Design review of a minibinder against a Psychrobacter RES domain-containing protein

The target was a RES domain-containing protein from Psychrobacter, with this sequence: MTNIIFKGIHGTTKYHFESIDQKGFIILPDAKIGKAGKGIYFWHYKKNRGTAIYCAQKWYDFALKQKMYDSNKDCQIVKIDVSIEADKEKVLDFDMEVRESFDEAFPIGSHNESSYGAMLDVFMQDLEESLNISYDLITVDLSVPGLGRNVAFSNGHPALIVKNDIDIKIIECID

The starting binder had this sequence: MTEEQQLRRFIRLLEELLAEYEEAARLVREGRKDLDPQNMADTGSQTVVIVEEVLVDYRRQLAEVLRRQ

All structures and outcomes described here came from model predictions, and none from an experiment.

The first variant swapped Phe10→Glu in the binder's first helix and came out behind the starting design in the prediction. Phe10 had rested against target Ala105, Val122 and Asp126, whereas the variant could not be placed reliably on the target. A carboxylate probably suited neither the nonpolar residues nor the nearby aspartate. The starting design remained the reference, the best so far and the basis for the next swap.

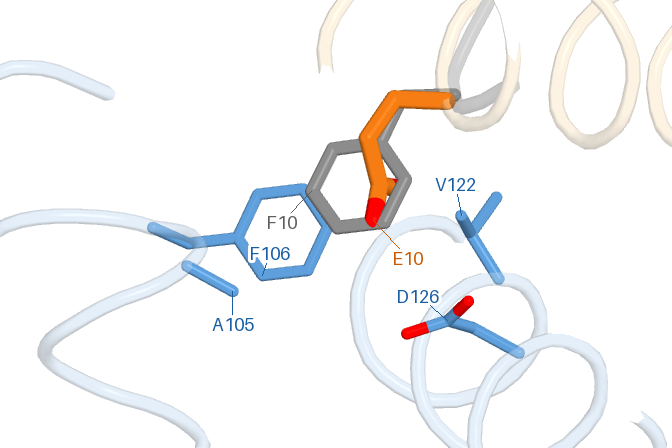
Phe10→Glu is overlaid on the earlier pose near target Ala105, Phe106, Val122 and Asp126, with the old side chain gray, the new one orange and target residues blue. Throughout, dashed lines are the polar contacts of just the one model drawn; the text goes by what most predictions agree on, which may be fewer bonds.

Thr43→Asp, in the loop between the binder's helices, left predicted affinity about the same. Thr43 had only grazed target Met68, and the aspartate found no lasting partner. The binder shifted, bringing its Ala41 against target Lys32 while its Asp36 lost contacts with target Thr12 and His16. The swap was not kept.

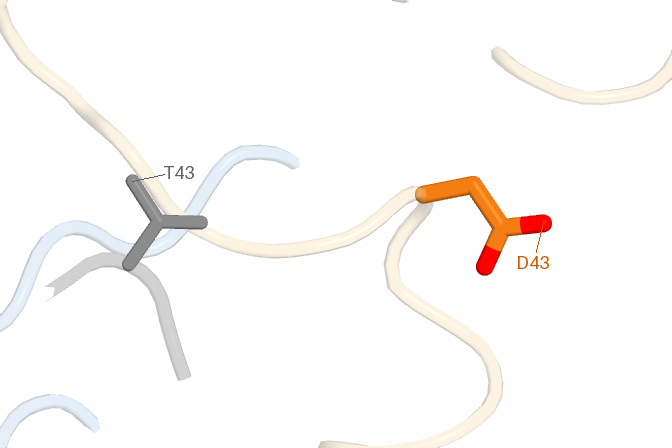
Thr43→Asp is shown with the old binder laid onto the new pose and no target residue near enough to draw.

Lys33→Leu and Asp42→His in the loop, together with Thr47→Met in the second helix, were predicted to improve binding greatly. Leu33 stayed against target Leu28 but lost the lysine's hydrogen bond to the backbone of target Pro29. His42 gave up a salt bridge with target Lys35, instead pairing backbones with target Ile33 and hydrogen bonding to the backbone of target Ser114. Met47 lost a hydrogen bond to target Ala31 but reached both Ile33 and Ala118 on the target.

In the shifted pose, binder Ala41 also paired with the backbone of target Ile33. Backbone pairing and wider nonpolar contact may have outweighed the lost bonds, though no single swap could be credited. This variant became the reference.

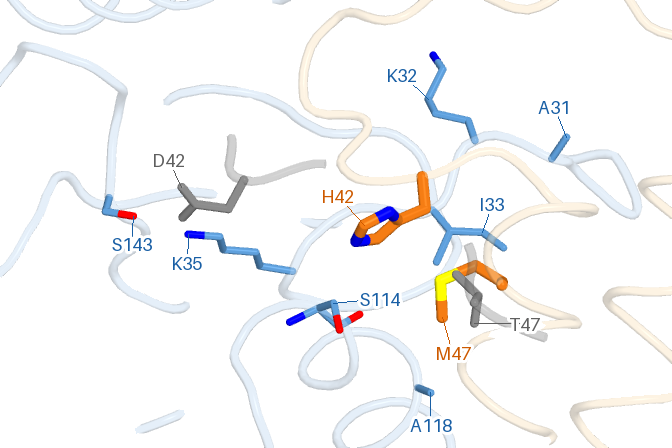
Thr47→Met and Asp42→His are shown among target residues including Ala31, Ile33, Lys35, Ser114 and Ala118.

With Leu14→Phe in the first helix, predicted affinity increased. Leucine had reached only target Val122, while phenylalanine also lay against target Phe106, Ala118 and Met119. The larger ring apparently covered a hydrophobic patch that leucine had left partly empty. Although binder His42 lost its hydrogen bond to target Ser114, the swap was carried into the new reference.

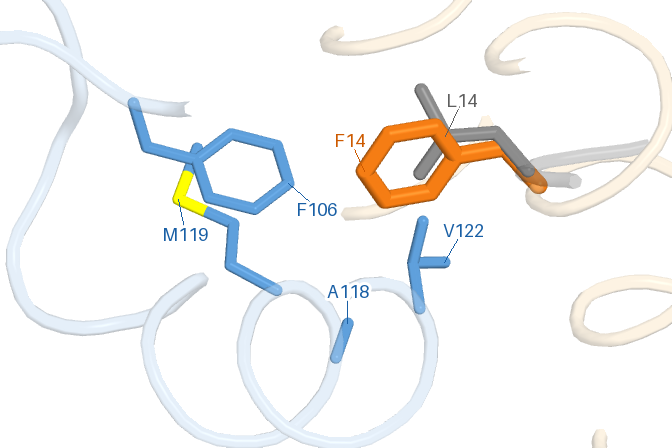
Leu14→Phe is shown beside target Phe106, Ala118, Met119 and Val122.

A variant with Phe10→Met, Leu13→Lys and Ala24→Asn, all in the first helix, was expected to be a weaker binder. Met10 retained contact with target Phe106 but let go of target Ala105, Val122 and Asp126. Lys13 formed salt bridges with target Asp126 and Glu129, while binder Arg12 lost its own bridge to that glutamate. Asn24 traded contact with target Ala31 for a glancing one with target Ile33. The new charge pairs may have been too little to offset the lost packing, and the reference stood.

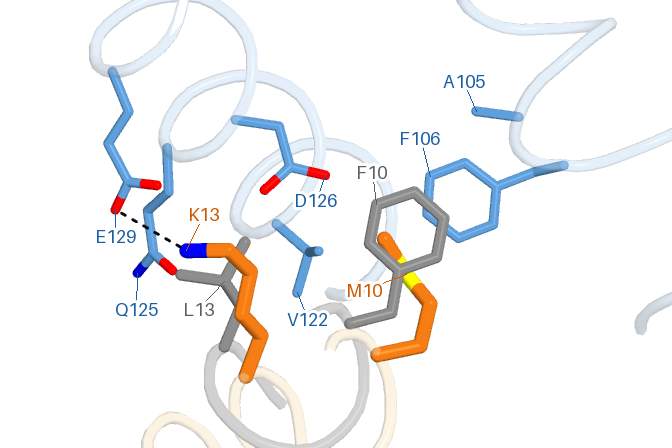
Leu13→Lys and Phe10→Met appear with target Ala105, Phe106, Val122, Gln125, Asp126 and Glu129.

Phe14→Trp and Val28→Trp in the first helix, with Leu33→Asn in the loop, came out behind in the prediction. Trp14 met the same target residues as phenylalanine had, Trp28 gained contact with target Lys32, and position 33 stayed at the fringe of the interface. Binder Phe10, however, lost contact with target Val122 and Asp126. The bulkier Trp14 might have disturbed this neighbor one helical turn away, but its effect was not isolated. None of the swaps was kept.

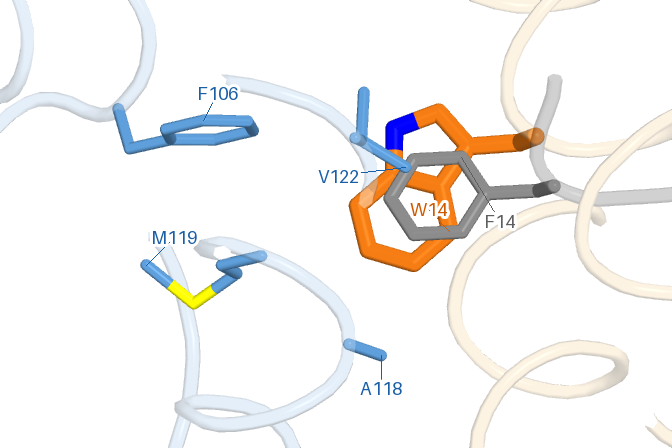
Phe14→Trp is drawn with target Phe106, Ala118, Met119 and Val122.

The single first-helix swap Leu17→Tyr was predicted to impair binding severely. Tyrosine preserved leucine's contacts with target Ala118 and Asp121, added a hydrogen bond to that aspartate and reached target Val122, so the local contacts did not explain the result. Farther away, binder Ala24 parted from target Ala31, and binder Asp34 from target Tyr15. Accommodating the ring possibly unsettled the rest of the interface. The reference kept Leu17.

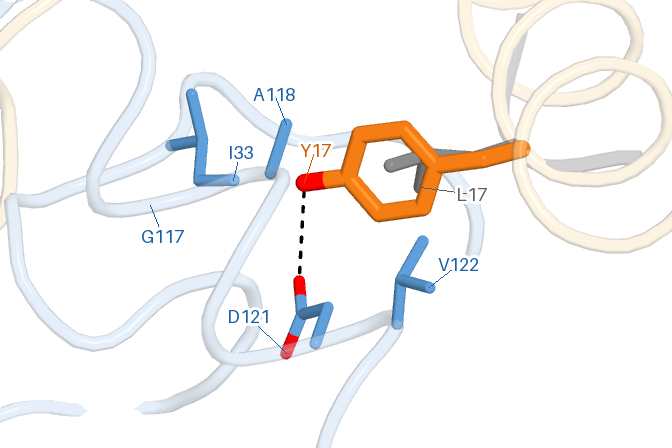
Leu17→Tyr is shown among target Ile33, Gly117, Ala118, Asp121 and Val122.

Predicted affinity decreased sharply when Phe14→Leu was combined with His42→Gly in the loop and Val49→Arg in the second helix. Leu14 again reached only Val122 of the target's hydrophobic patch. Gly42 lost the histidine's light contacts, and position 49 had no stable partner before or after. Undoing the earlier gain at position 14 probably accounted for part of the drop, and glycine may also have loosened the loop. The variant was set aside.

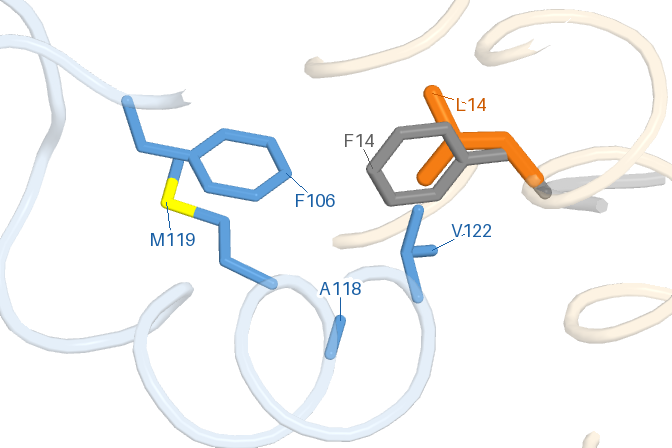
Phe14→Leu appears beside target Phe106, Ala118, Met119 and Val122.

Phe10→Ala and Phe14→Ile, along with Val54→Lys in the second helix, put the next variant far behind in the prediction. The two rings had covered the target surface around Phe106 and Val122, whereas Val54 had merely brushed target Ser115. No dependable pose emerged, so the new contacts were unknown. Removing both rings was a plausible cause, and the reference was unchanged.

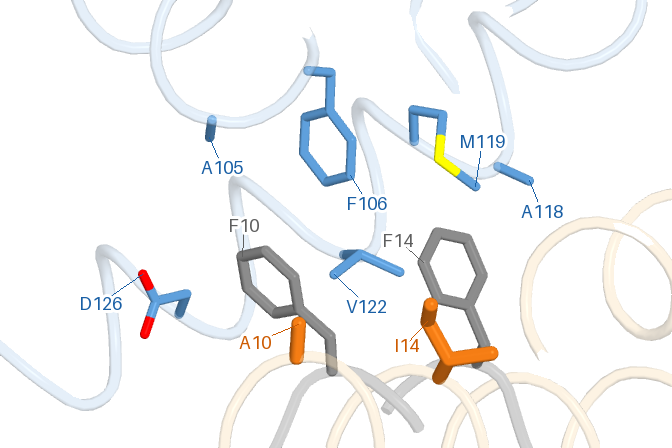
Phe14→Ile and Phe10→Ala are shown with target Ala105, Phe106, Ala118, Met119, Val122 and Asp126.

Arg9→Met in the first helix, with Leu35→Gln and Asp36→Met in the loop, was predicted to impair binding. Met9 still touched target Asp126 but could not form arginine's salt bridges to it and to target Glu129. Gln35 left target His16 and Ala31 and hydrogen bonded to target Ser19, Gly24 and Ile26. Met36 gained packing against target Met68 and Tyr69 but lost the aspartate's hydrogen bonds to target Thr12 and Lys32. The rearranged loop may have fitted less well despite its new contacts, and the swaps were dropped.

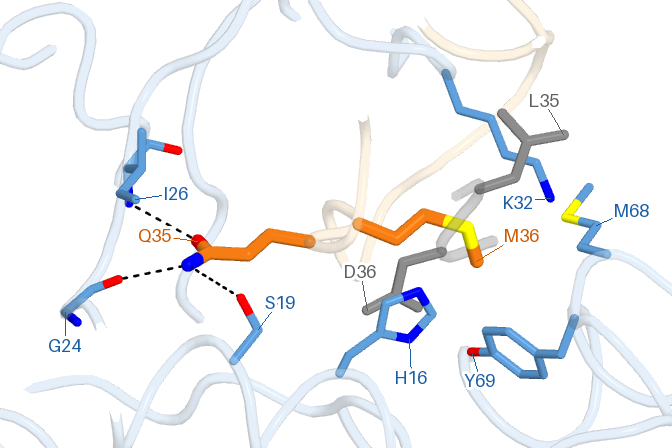
Asp36→Met and Leu35→Gln are drawn with target His16, Ser19, Gly24, Ile26, Lys32, Met68 and Tyr69.

The variant carrying Phe10→Pro, Asp36→Tyr and Ile50→Ser was expected to be a much weaker binder. It had no trustworthy pose, and each part of the binder had lost an interface residue. Phe10 had held the first helix near target Phe106, Asp36 had linked the loop to target Thr12, and Ile50 had set the second helix against target Ser114 and Ser115. Proline could also have distorted the first helix, but these effects could not be separated. The reference stayed as it was.

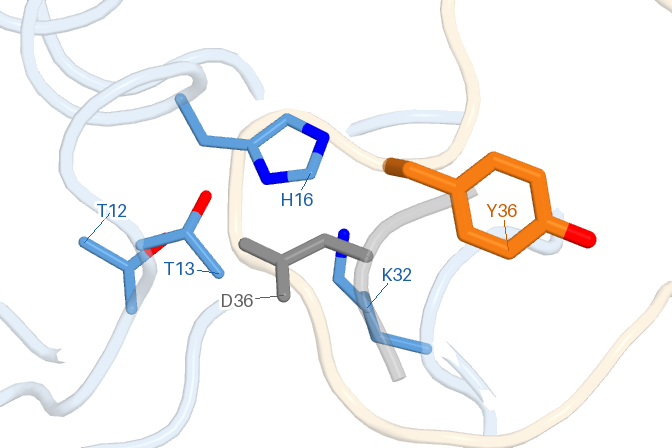
Asp36→Tyr is shown near target Thr12, Thr13, His16 and Lys32.

Met40→Ala, in the loop, came out about level with the reference in the prediction. Methionine had leaned on target Lys32, while alanine only skimmed that residue and target Ile33, Gly34 and Met68. Binder Ala24 also lost its contact with target Ala31. The long side chain seemed to contribute little in this pose, and the swap was not adopted.

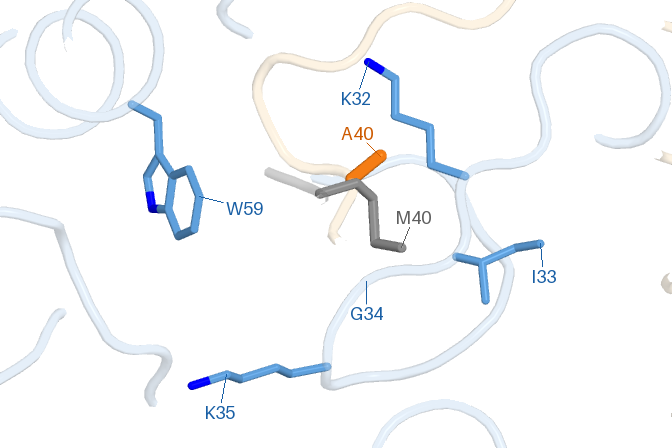
Met40→Ala appears with target Lys32, Ile33, Gly34, Lys35 and Trp59.

Arg9→Gln, Phe14→Ile and Leu17→Ala, all along the first helix, brought a large decrease in predicted affinity. The old residues had supplied salt bridges to target Asp126 and Glu129 and much of the packing around target Ala118. The variant's placement was too uncertain to assign new contacts. Shrinking two neighboring hydrophobic side chains probably weakened the helix's binding face, and the swaps were discarded.

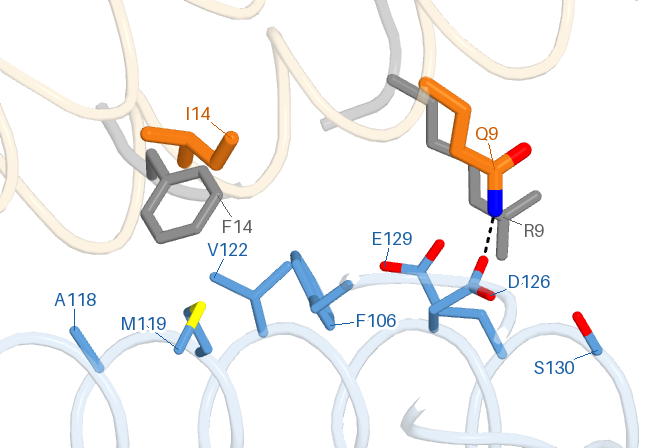
Phe14→Ile and Arg9→Gln are shown with target residues including Phe106, Met119, Val122, Asp126 and Glu129.

Phe10→Asn and Phe14→Val, combined with Leu33→Trp in the loop, were predicted to impair binding heavily. Leu33 had made only faint contact with target Leu28, Pro29 and Ala31, while both phenylalanines had lain against target Phe106 and Val122. Again no reliable pose was found. A polar residue and a small branched one were probably poor substitutes for the rings, although the tryptophan could have contributed. The reference was retained.

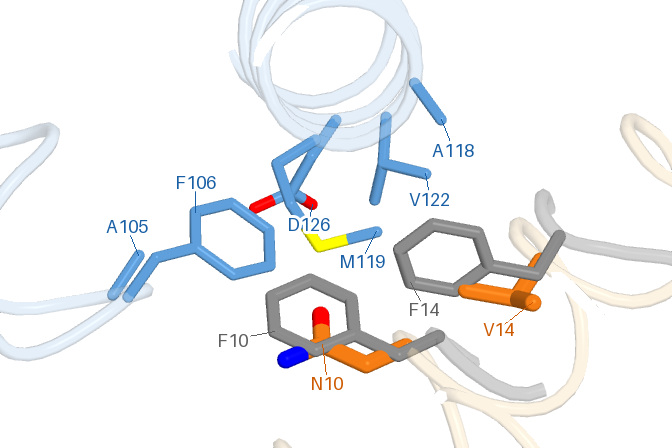
Phe14→Val and Phe10→Asn are drawn beside target Ala105, Phe106, Ala118, Met119, Val122 and Asp126.

Arg9→Asn and Ala24→Gly in the first helix, with Leu33→His in the loop, came out ahead in the prediction. Asn9 hydrogen bonded to target Asp126 without arginine's salt bridges, and Gly24 touched target Ala31 more lightly than alanine had. His33 settled against target Leu28, Pro29 and Ala31, which leucine had scarcely reached. Binder Leu27 also met target Pro29, and binder Asp34 and His42 gained hydrogen bonds to target His16 and Ser114, respectively. Closer seating of the loop may explain the gain, which could not be assigned to any one swap. All three entered the reference.

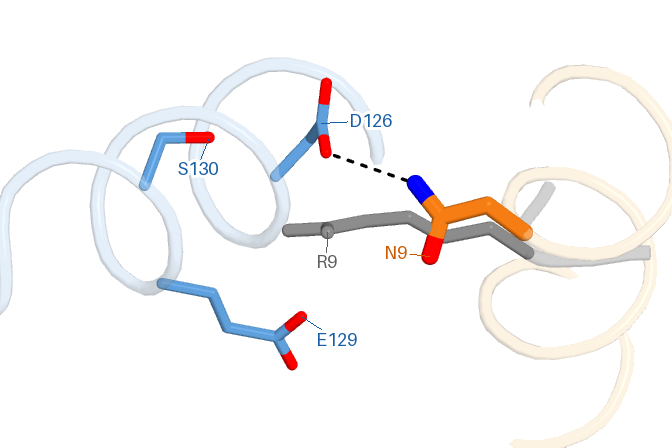
Arg9→Asn is shown near target Asp126, Glu129 and Ser130.

That variant was the best overall, with a confidently modeled interface and predicted binding far better than at the start. Its net swaps were Arg9→Asn, Leu14→Phe, Ala24→Gly, Lys33→His, Asp42→His and Thr47→Met, giving this sequence: MTEEQQLRNFIRLFEELLAEYEEGARLVREGRHDLDPQNMAHTGSQMVVIVEEVLVDYRRQLAEVLRRQ

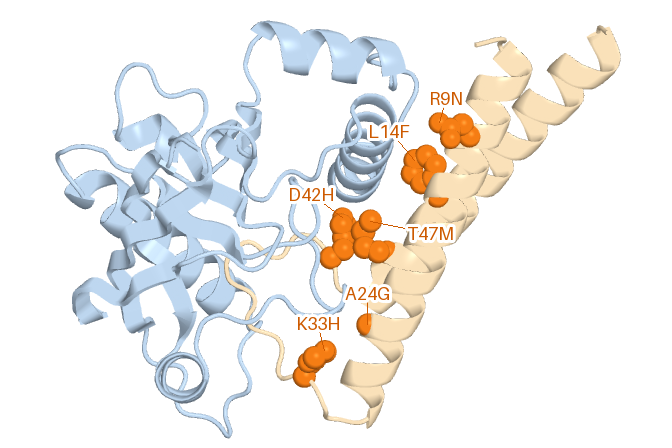
The final complex is shown with the target pale blue, the binder pale orange and the side chains that differ from the start as orange spheres.

Against this target, the predictions favored a first helix with a closely fitted hydrophobic face: binder Phe10 and Phe14 over target Phe106 and Val122, Leu13 alongside them, and Leu17 against target Ala118. Single swaps supported phenylalanine over glutamate at position 10, phenylalanine over leucine at 14, and leucine over tyrosine at 17.

They also favored a loop held by hydrogen bonds, with binder Asp34 and Asp36 near target Thr12, Tyr15 and His16, and binder Ala41 and His42 paired with the backbone of target Ile33. Binder His33, Met47 and Ile50 supplied further packing, though none of these choices was tested alone. Binder positions 40 and 43 tolerated the swaps tried, and salt bridges from position 9 appeared dispensable.

The predictions disfavored every variant that replaced Phe10 or Phe14, as well as both that put a large uncharged residue at binder position 36 among other swaps. They also argued against adding bulk or local contacts at the cost of the fit elsewhere along the helix and loop.